The target is a thioredoxin domain-containing protein from hard ticks (Ixodidae), possibly a single domain of it.

Target sequence: MDLFRGKTLLKKDGTTMSADGALRNKRLICIYFAAQWCPPCRVFTPLLARAYRKAKDEGLPIEVVFVSSDRNVNDMTAYVKSDHEDWPSLPYGDALQAGLRARYKVAGIPTLVVVKADGALVSANGRPDVQTKGSRAFKDWLSCI

Starting minibinder sequence: MSREEEEDLEEDERFIRRFLRLLAKYKRYAARIGDPELKRWWEEQIRESEEILLDFIELYLRKKA

All structures and outcomes described here are computational predictions, and none has been measured experimentally.

## Round 1

When Ile52 to Met is introduced into the binder's second helix, predicted binding is greatly weakened. Ile52 packs against target Pro40, Val43, Phe44 and Gln131. Methionine loses Pro40, and binder Asp55 loses its hydrogen bond to Gln131. A compact, branched side chain probably fits this largely hydrophobic patch better than a long, flexible one.

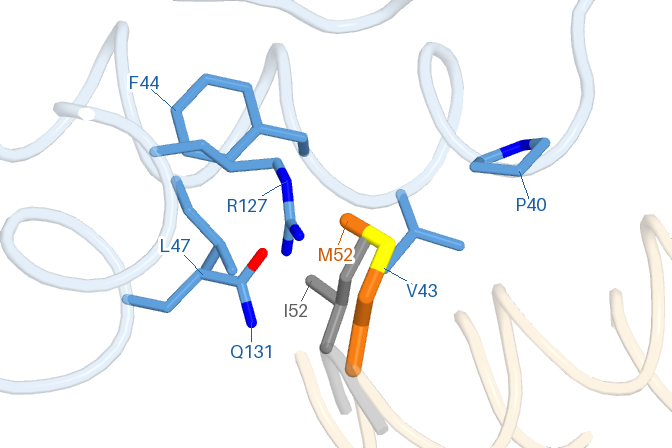
Ile52 to Met near Pro40, Val43, Phe44 and Gln131, with the old side chain in gray, the new in orange and target residues in blue. These views use one predicted model apiece and draw its polar contacts as dashes; the text counts only contacts that most of the models share.

## Round 2

The Phe19 to Gln change, in the first helix, seems to hurt modelled binding badly. The ring covers target Val43, Pro46 and Leu47, whereas glutamine reaches only Val43. A polar amide is likely a poor partner for these nonpolar side chains.

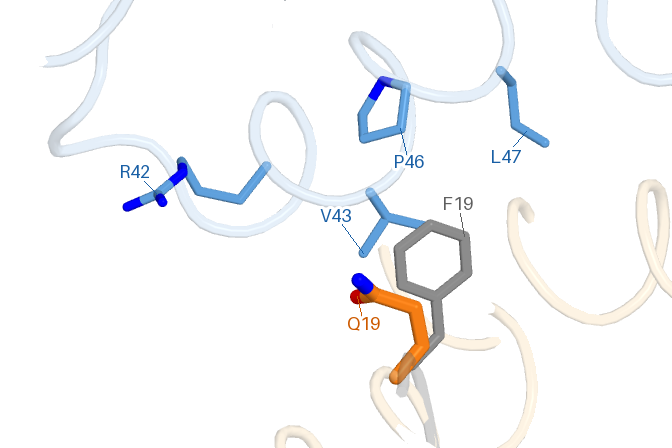
Phe19 to Gln beside target Val43, Pro46 and Leu47.

## Round 3

Tyr26 to Phe, also in the first helix, has as its predicted consequence a loss in binding. Both rings rest on target Pro39, so the contacts do not explain the cost of removing the hydroxyl.

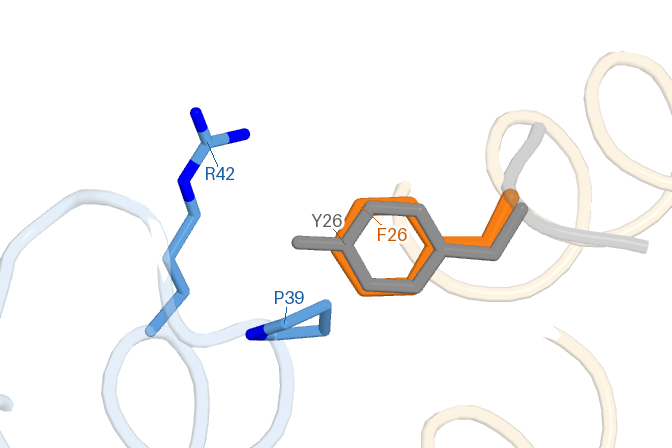
Tyr26 to Phe beside target Pro39 and Arg42.

## Round 4

For Glu11 to Leu, Asp12 to Phe and Leu22 to Lys, all in the first helix, the computed verdict is strongly unfavorable. The variant cannot be placed reliably on the target. Both acids had formed salt bridges with target Arg50, and Glu11 another with Arg53, which hydrophobic replacements cannot do. Lysine also adds charge near target Arg42 and Val43. Any of these could contribute.

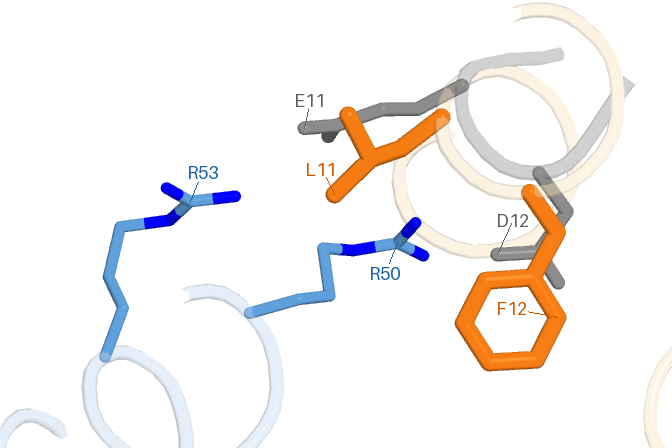
Glu11 to Leu and Asp12 to Phe near target Arg50 and Arg53, with the variant overlaid on the earlier pose.

## Round 5

When Glu11 to Gln, Phe15 to Glu and Gln45 to Val are introduced, predicted binding falls sharply, and the pose becomes uncertain. Glutamine cannot keep the salt bridges of Glu11, an acid replaces the ring lying on target Pro46 and Arg50, and valine shortens a second-helix contact with target Pro39. Their effects cannot be separated.

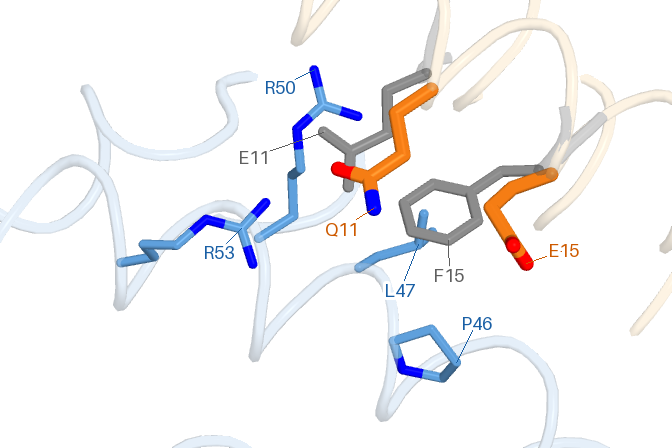
Phe15 to Glu and Glu11 to Gln near target Pro46, Leu47, Arg50 and Arg53, overlaid on the earlier pose.

## Round 6

The second-helix changes Trp42 to Phe, Leu53 to Phe and Phe56 to Leu seem to harm modelled binding severely. No dependable pose emerges. Side chains that packed on target Pro39 and Leu47 shrink, while Leu53, which only grazed target Val43, grows. Hydrophobic character alone does not appear to preserve the fit.

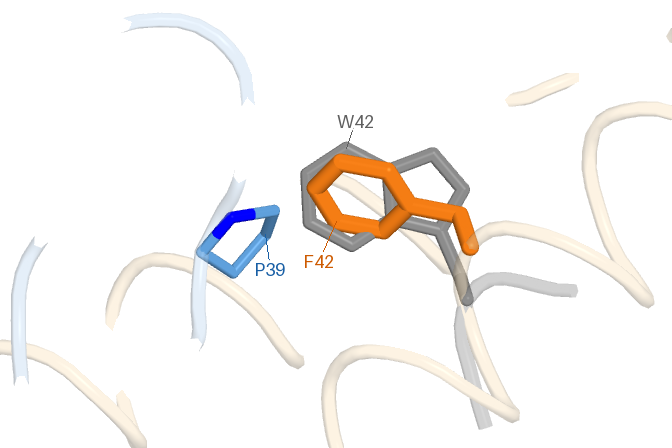
Trp42 to Phe beside target Pro39.

## Round 7

Arg18 to Lys in the first helix, with Leu38 to Glu and Ser49 to Gln in the second, brings a large predicted loss. Binder Arg18 had only brushed target Pro46, Leu38 had no consistent contact, and Ser49 lay close to target Pro39, Pro40 and Val43. Glutamine might crowd that space, but the variant has no reliable pose to confirm this.

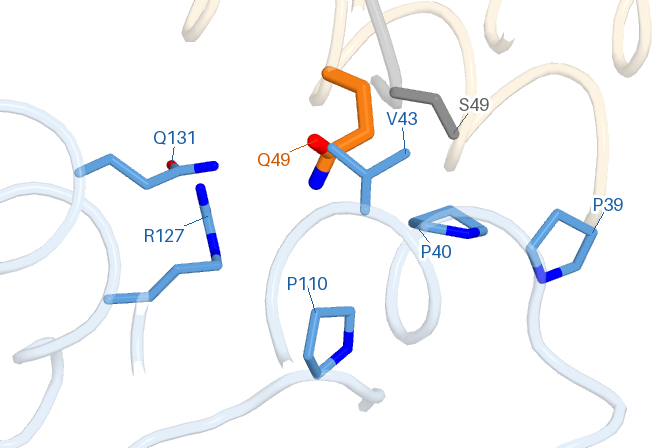
Ser49 to Gln near target Pro39, Pro40 and Val43.

## Round 8

For Asp8 to Asn and Phe15 to Tyr in the first helix, with Leu59 to Trp in the second, the computed verdict is very unfavorable. Asparagine gives up salt bridges to target Arg50 and Lys54 and a backbone hydrogen bond to Arg50. Tyr15 and Trp59 gain hydrogen bonds to the target backbone at Val43 and Thr132, respectively, but binder Phe19 loses target Leu47. The new bonds apparently fail to compensate.

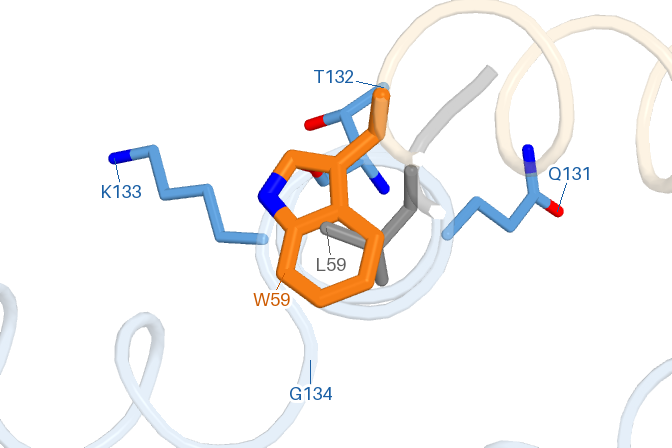
Leu59 to Trp beside target Thr132 and Lys133.

## Round 9

When Glu11 to Trp, Asp12 to Glu and Tyr26 to Ile are introduced into the first helix, predicted binding is weakened. Trp11 still packs on target Arg50 but forms no salt bridges. Glu12 loses its bridge despite keeping the charge, suggesting that side-chain length matters, and Ile26 no longer holds target Pro39.

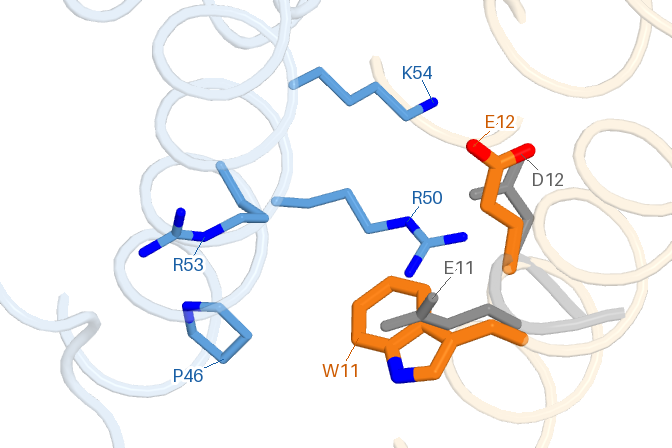
Glu11 to Trp and Asp12 to Glu near target Arg50, Arg53 and Lys54.

## Round 10

The Lys63 to Glu change, at the end of the second helix, seems to hurt modelled binding. It converts repulsion from target Arg50 and Lys54 into salt bridges. However, binder Glu11 loses Arg50, and binder Asp8 trades Lys54 for Arg53. The added acid may compete with existing ones for the same partners.

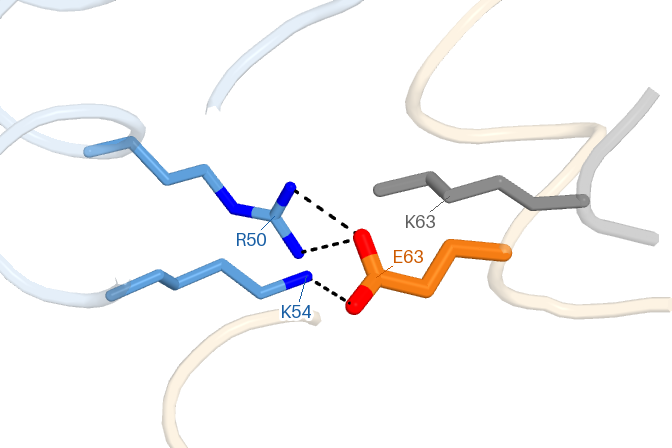
Lys63 to Glu beside target Arg50 and Lys54.

## Round 11

The predicted consequence of Leu22 to Ile, Ile52 to Val and Phe56 to Val is a large loss, with no trustworthy pose. Leu22 had little target contact, but the valines shorten two second-helix residues covering target Pro40, Val43, Phe44 and Leu47. Gaps in packing are plausible, and all three replacements favor helix less.

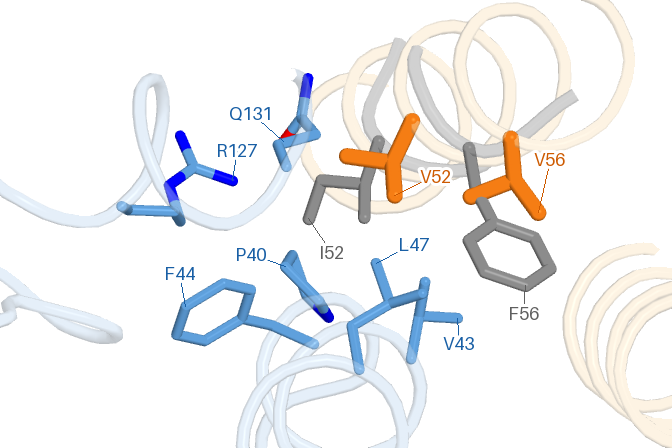
Ile52 to Val and Phe56 to Val near target Pro40, Val43, Phe44 and Leu47.

## Round 12

For Asp8 to Trp, early in the first helix, the computed verdict is strongly unfavorable. Tryptophan keeps the backbone hydrogen bond to target Arg50 and lies against Arg50, Arg53 and Lys54, but the salt bridges vanish and packing loosens elsewhere. This basic patch appears to prefer an opposite charge to a large ring.

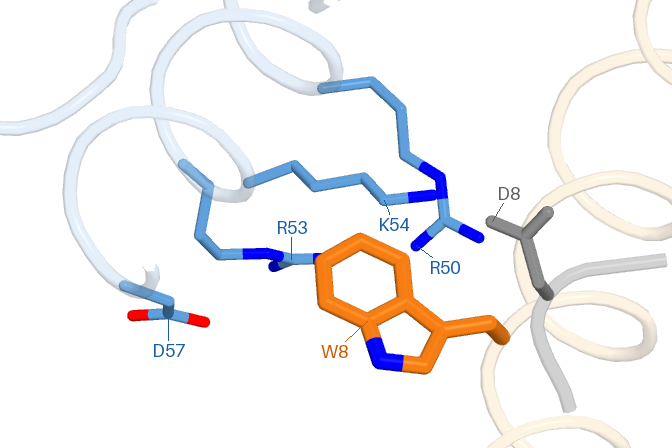
Asp8 to Trp beside target Arg50, Arg53 and Lys54.

## Round 13

When Phe15 to Gln is introduced into the first helix, predicted binding is improved. The ring had packed on target Pro46 and Arg50, whereas glutamine only skims Pro46 and Leu47. Binder Glu11 loses both salt bridges, while binder Trp41 gains packing on target Trp37. The contacts do not readily explain the gain, although removing the ring may let the helices settle differently. This variant becomes the best design so far.

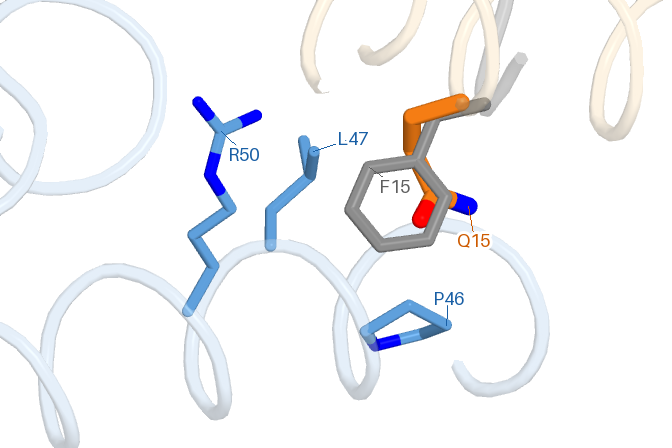
Phe15 to Gln beside target Pro46, Leu47 and Arg50.

## Round 14

The changes Asp8 to Asn, Phe19 to Tyr and Leu59 to Tyr seem to damage modelled binding greatly relative to the Gln15 design. The pose is unresolved. They remove an acid facing target Arg50 and Lys54, bring a hydroxyl toward hydrophobic Val43, Pro46 and Leu47, and add bulk by Thr132 and Lys133. None is tested alone.

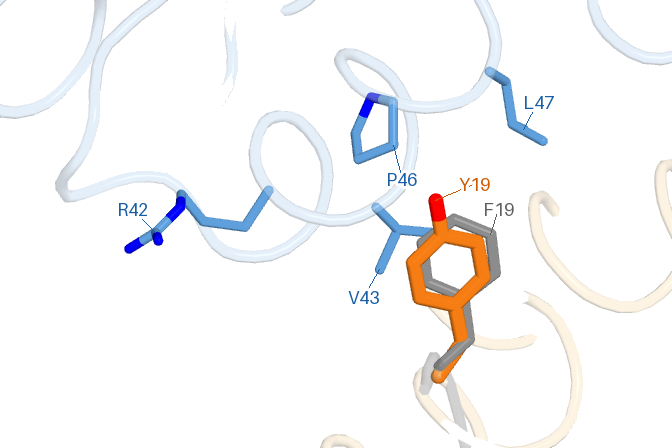
Phe19 to Tyr near target Val43, Pro46 and Leu47.

## Round 15

Phe19 to Leu and Tyr26 to Trp in the first helix, with Ile33 to Leu in the connecting loop, bring a predicted gain. Leu19 keeps target Val43 and Pro46 but not Leu47. The broader ring of Trp26 covers target Arg42 and Val43 as well as Pro39, while position 33 has no consistent target contact before or after. Binder Trp41 moves from target Trp37 to Pro39, and binder Ser49 and Leu59 gain target Val43 and Gly134, respectively. Fuller coverage around Pro39 and Val43 may explain the result, though no single change can be credited. All three are carried forward with Gln15.

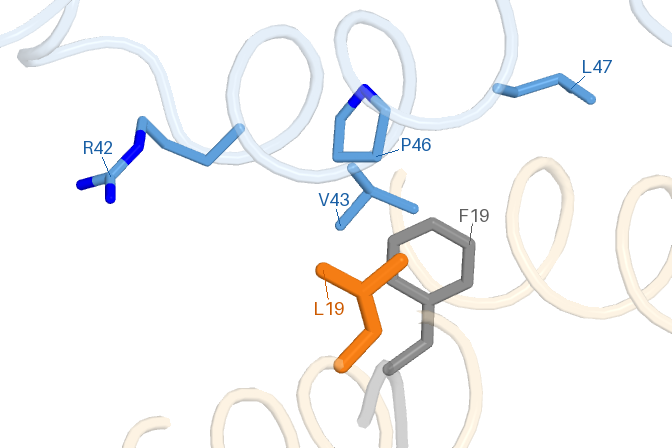
Phe19 to Leu beside target Val43, Pro46 and Leu47.

## Round 16

For Asp12 to Val in the first helix, the computed verdict against the best design so far is unfavorable. The salt bridge to target Arg50 becomes simple packing, binder Asp8 loses its hydrogen bond to Arg50, and binder Leu19 loses target Pro46. The aspartate probably helps anchor this helix.

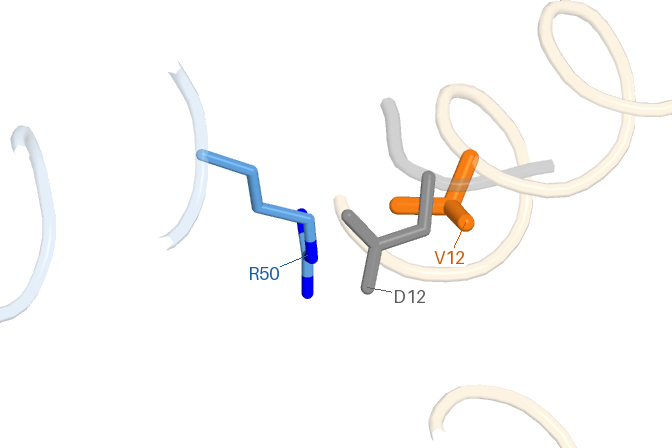
Asp12 to Val beside target Arg50.

## Final design

The best design overall comes from round 15 and carries Phe15 to Gln, Phe19 to Leu, Tyr26 to Trp and Ile33 to Leu. It is predicted to bind far better than the starting design, with a confidently modelled interface.

Final sequence: MSREEEEDLEEDERQIRRLLRLLAKWKRYAARLGDPELKRWWEEQIRESEEILLDFIELYLRKKA

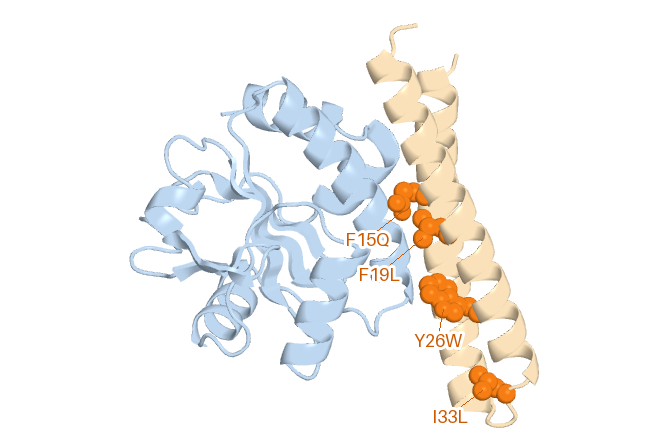
The final complex, with the target in pale blue, the binder in pale orange and side chains that differ from the start as orange spheres.

The predictions favor hydrophobic coverage of the target surface from Pro39 to Leu47. Binder Ile52 supplies a branched side chain against Pro40, Val43 and Phe44, with Phe56 and a nonpolar residue at position 19 alongside. Binder Trp26, Trp41 and Trp42 surround Pro39, while position 15 does better with glutamine than with phenylalanine.

At the edges, the predictions favor keeping aspartates at binder positions 8 and 12, facing target Arg50. The final model also pairs binder Glu48 with target Arg127, Asp55 with Gln131 and Arg62 with the Thr132 backbone, although these three positions are never varied.

The predictions argue against methionine at binder position 52, glutamine at 19, phenylalanine at 26, hydrophobic replacements for the two aspartates and an extra glutamate at 63. An added contact or salt bridge is not enough to improve predicted binding, particularly when existing ones are displaced.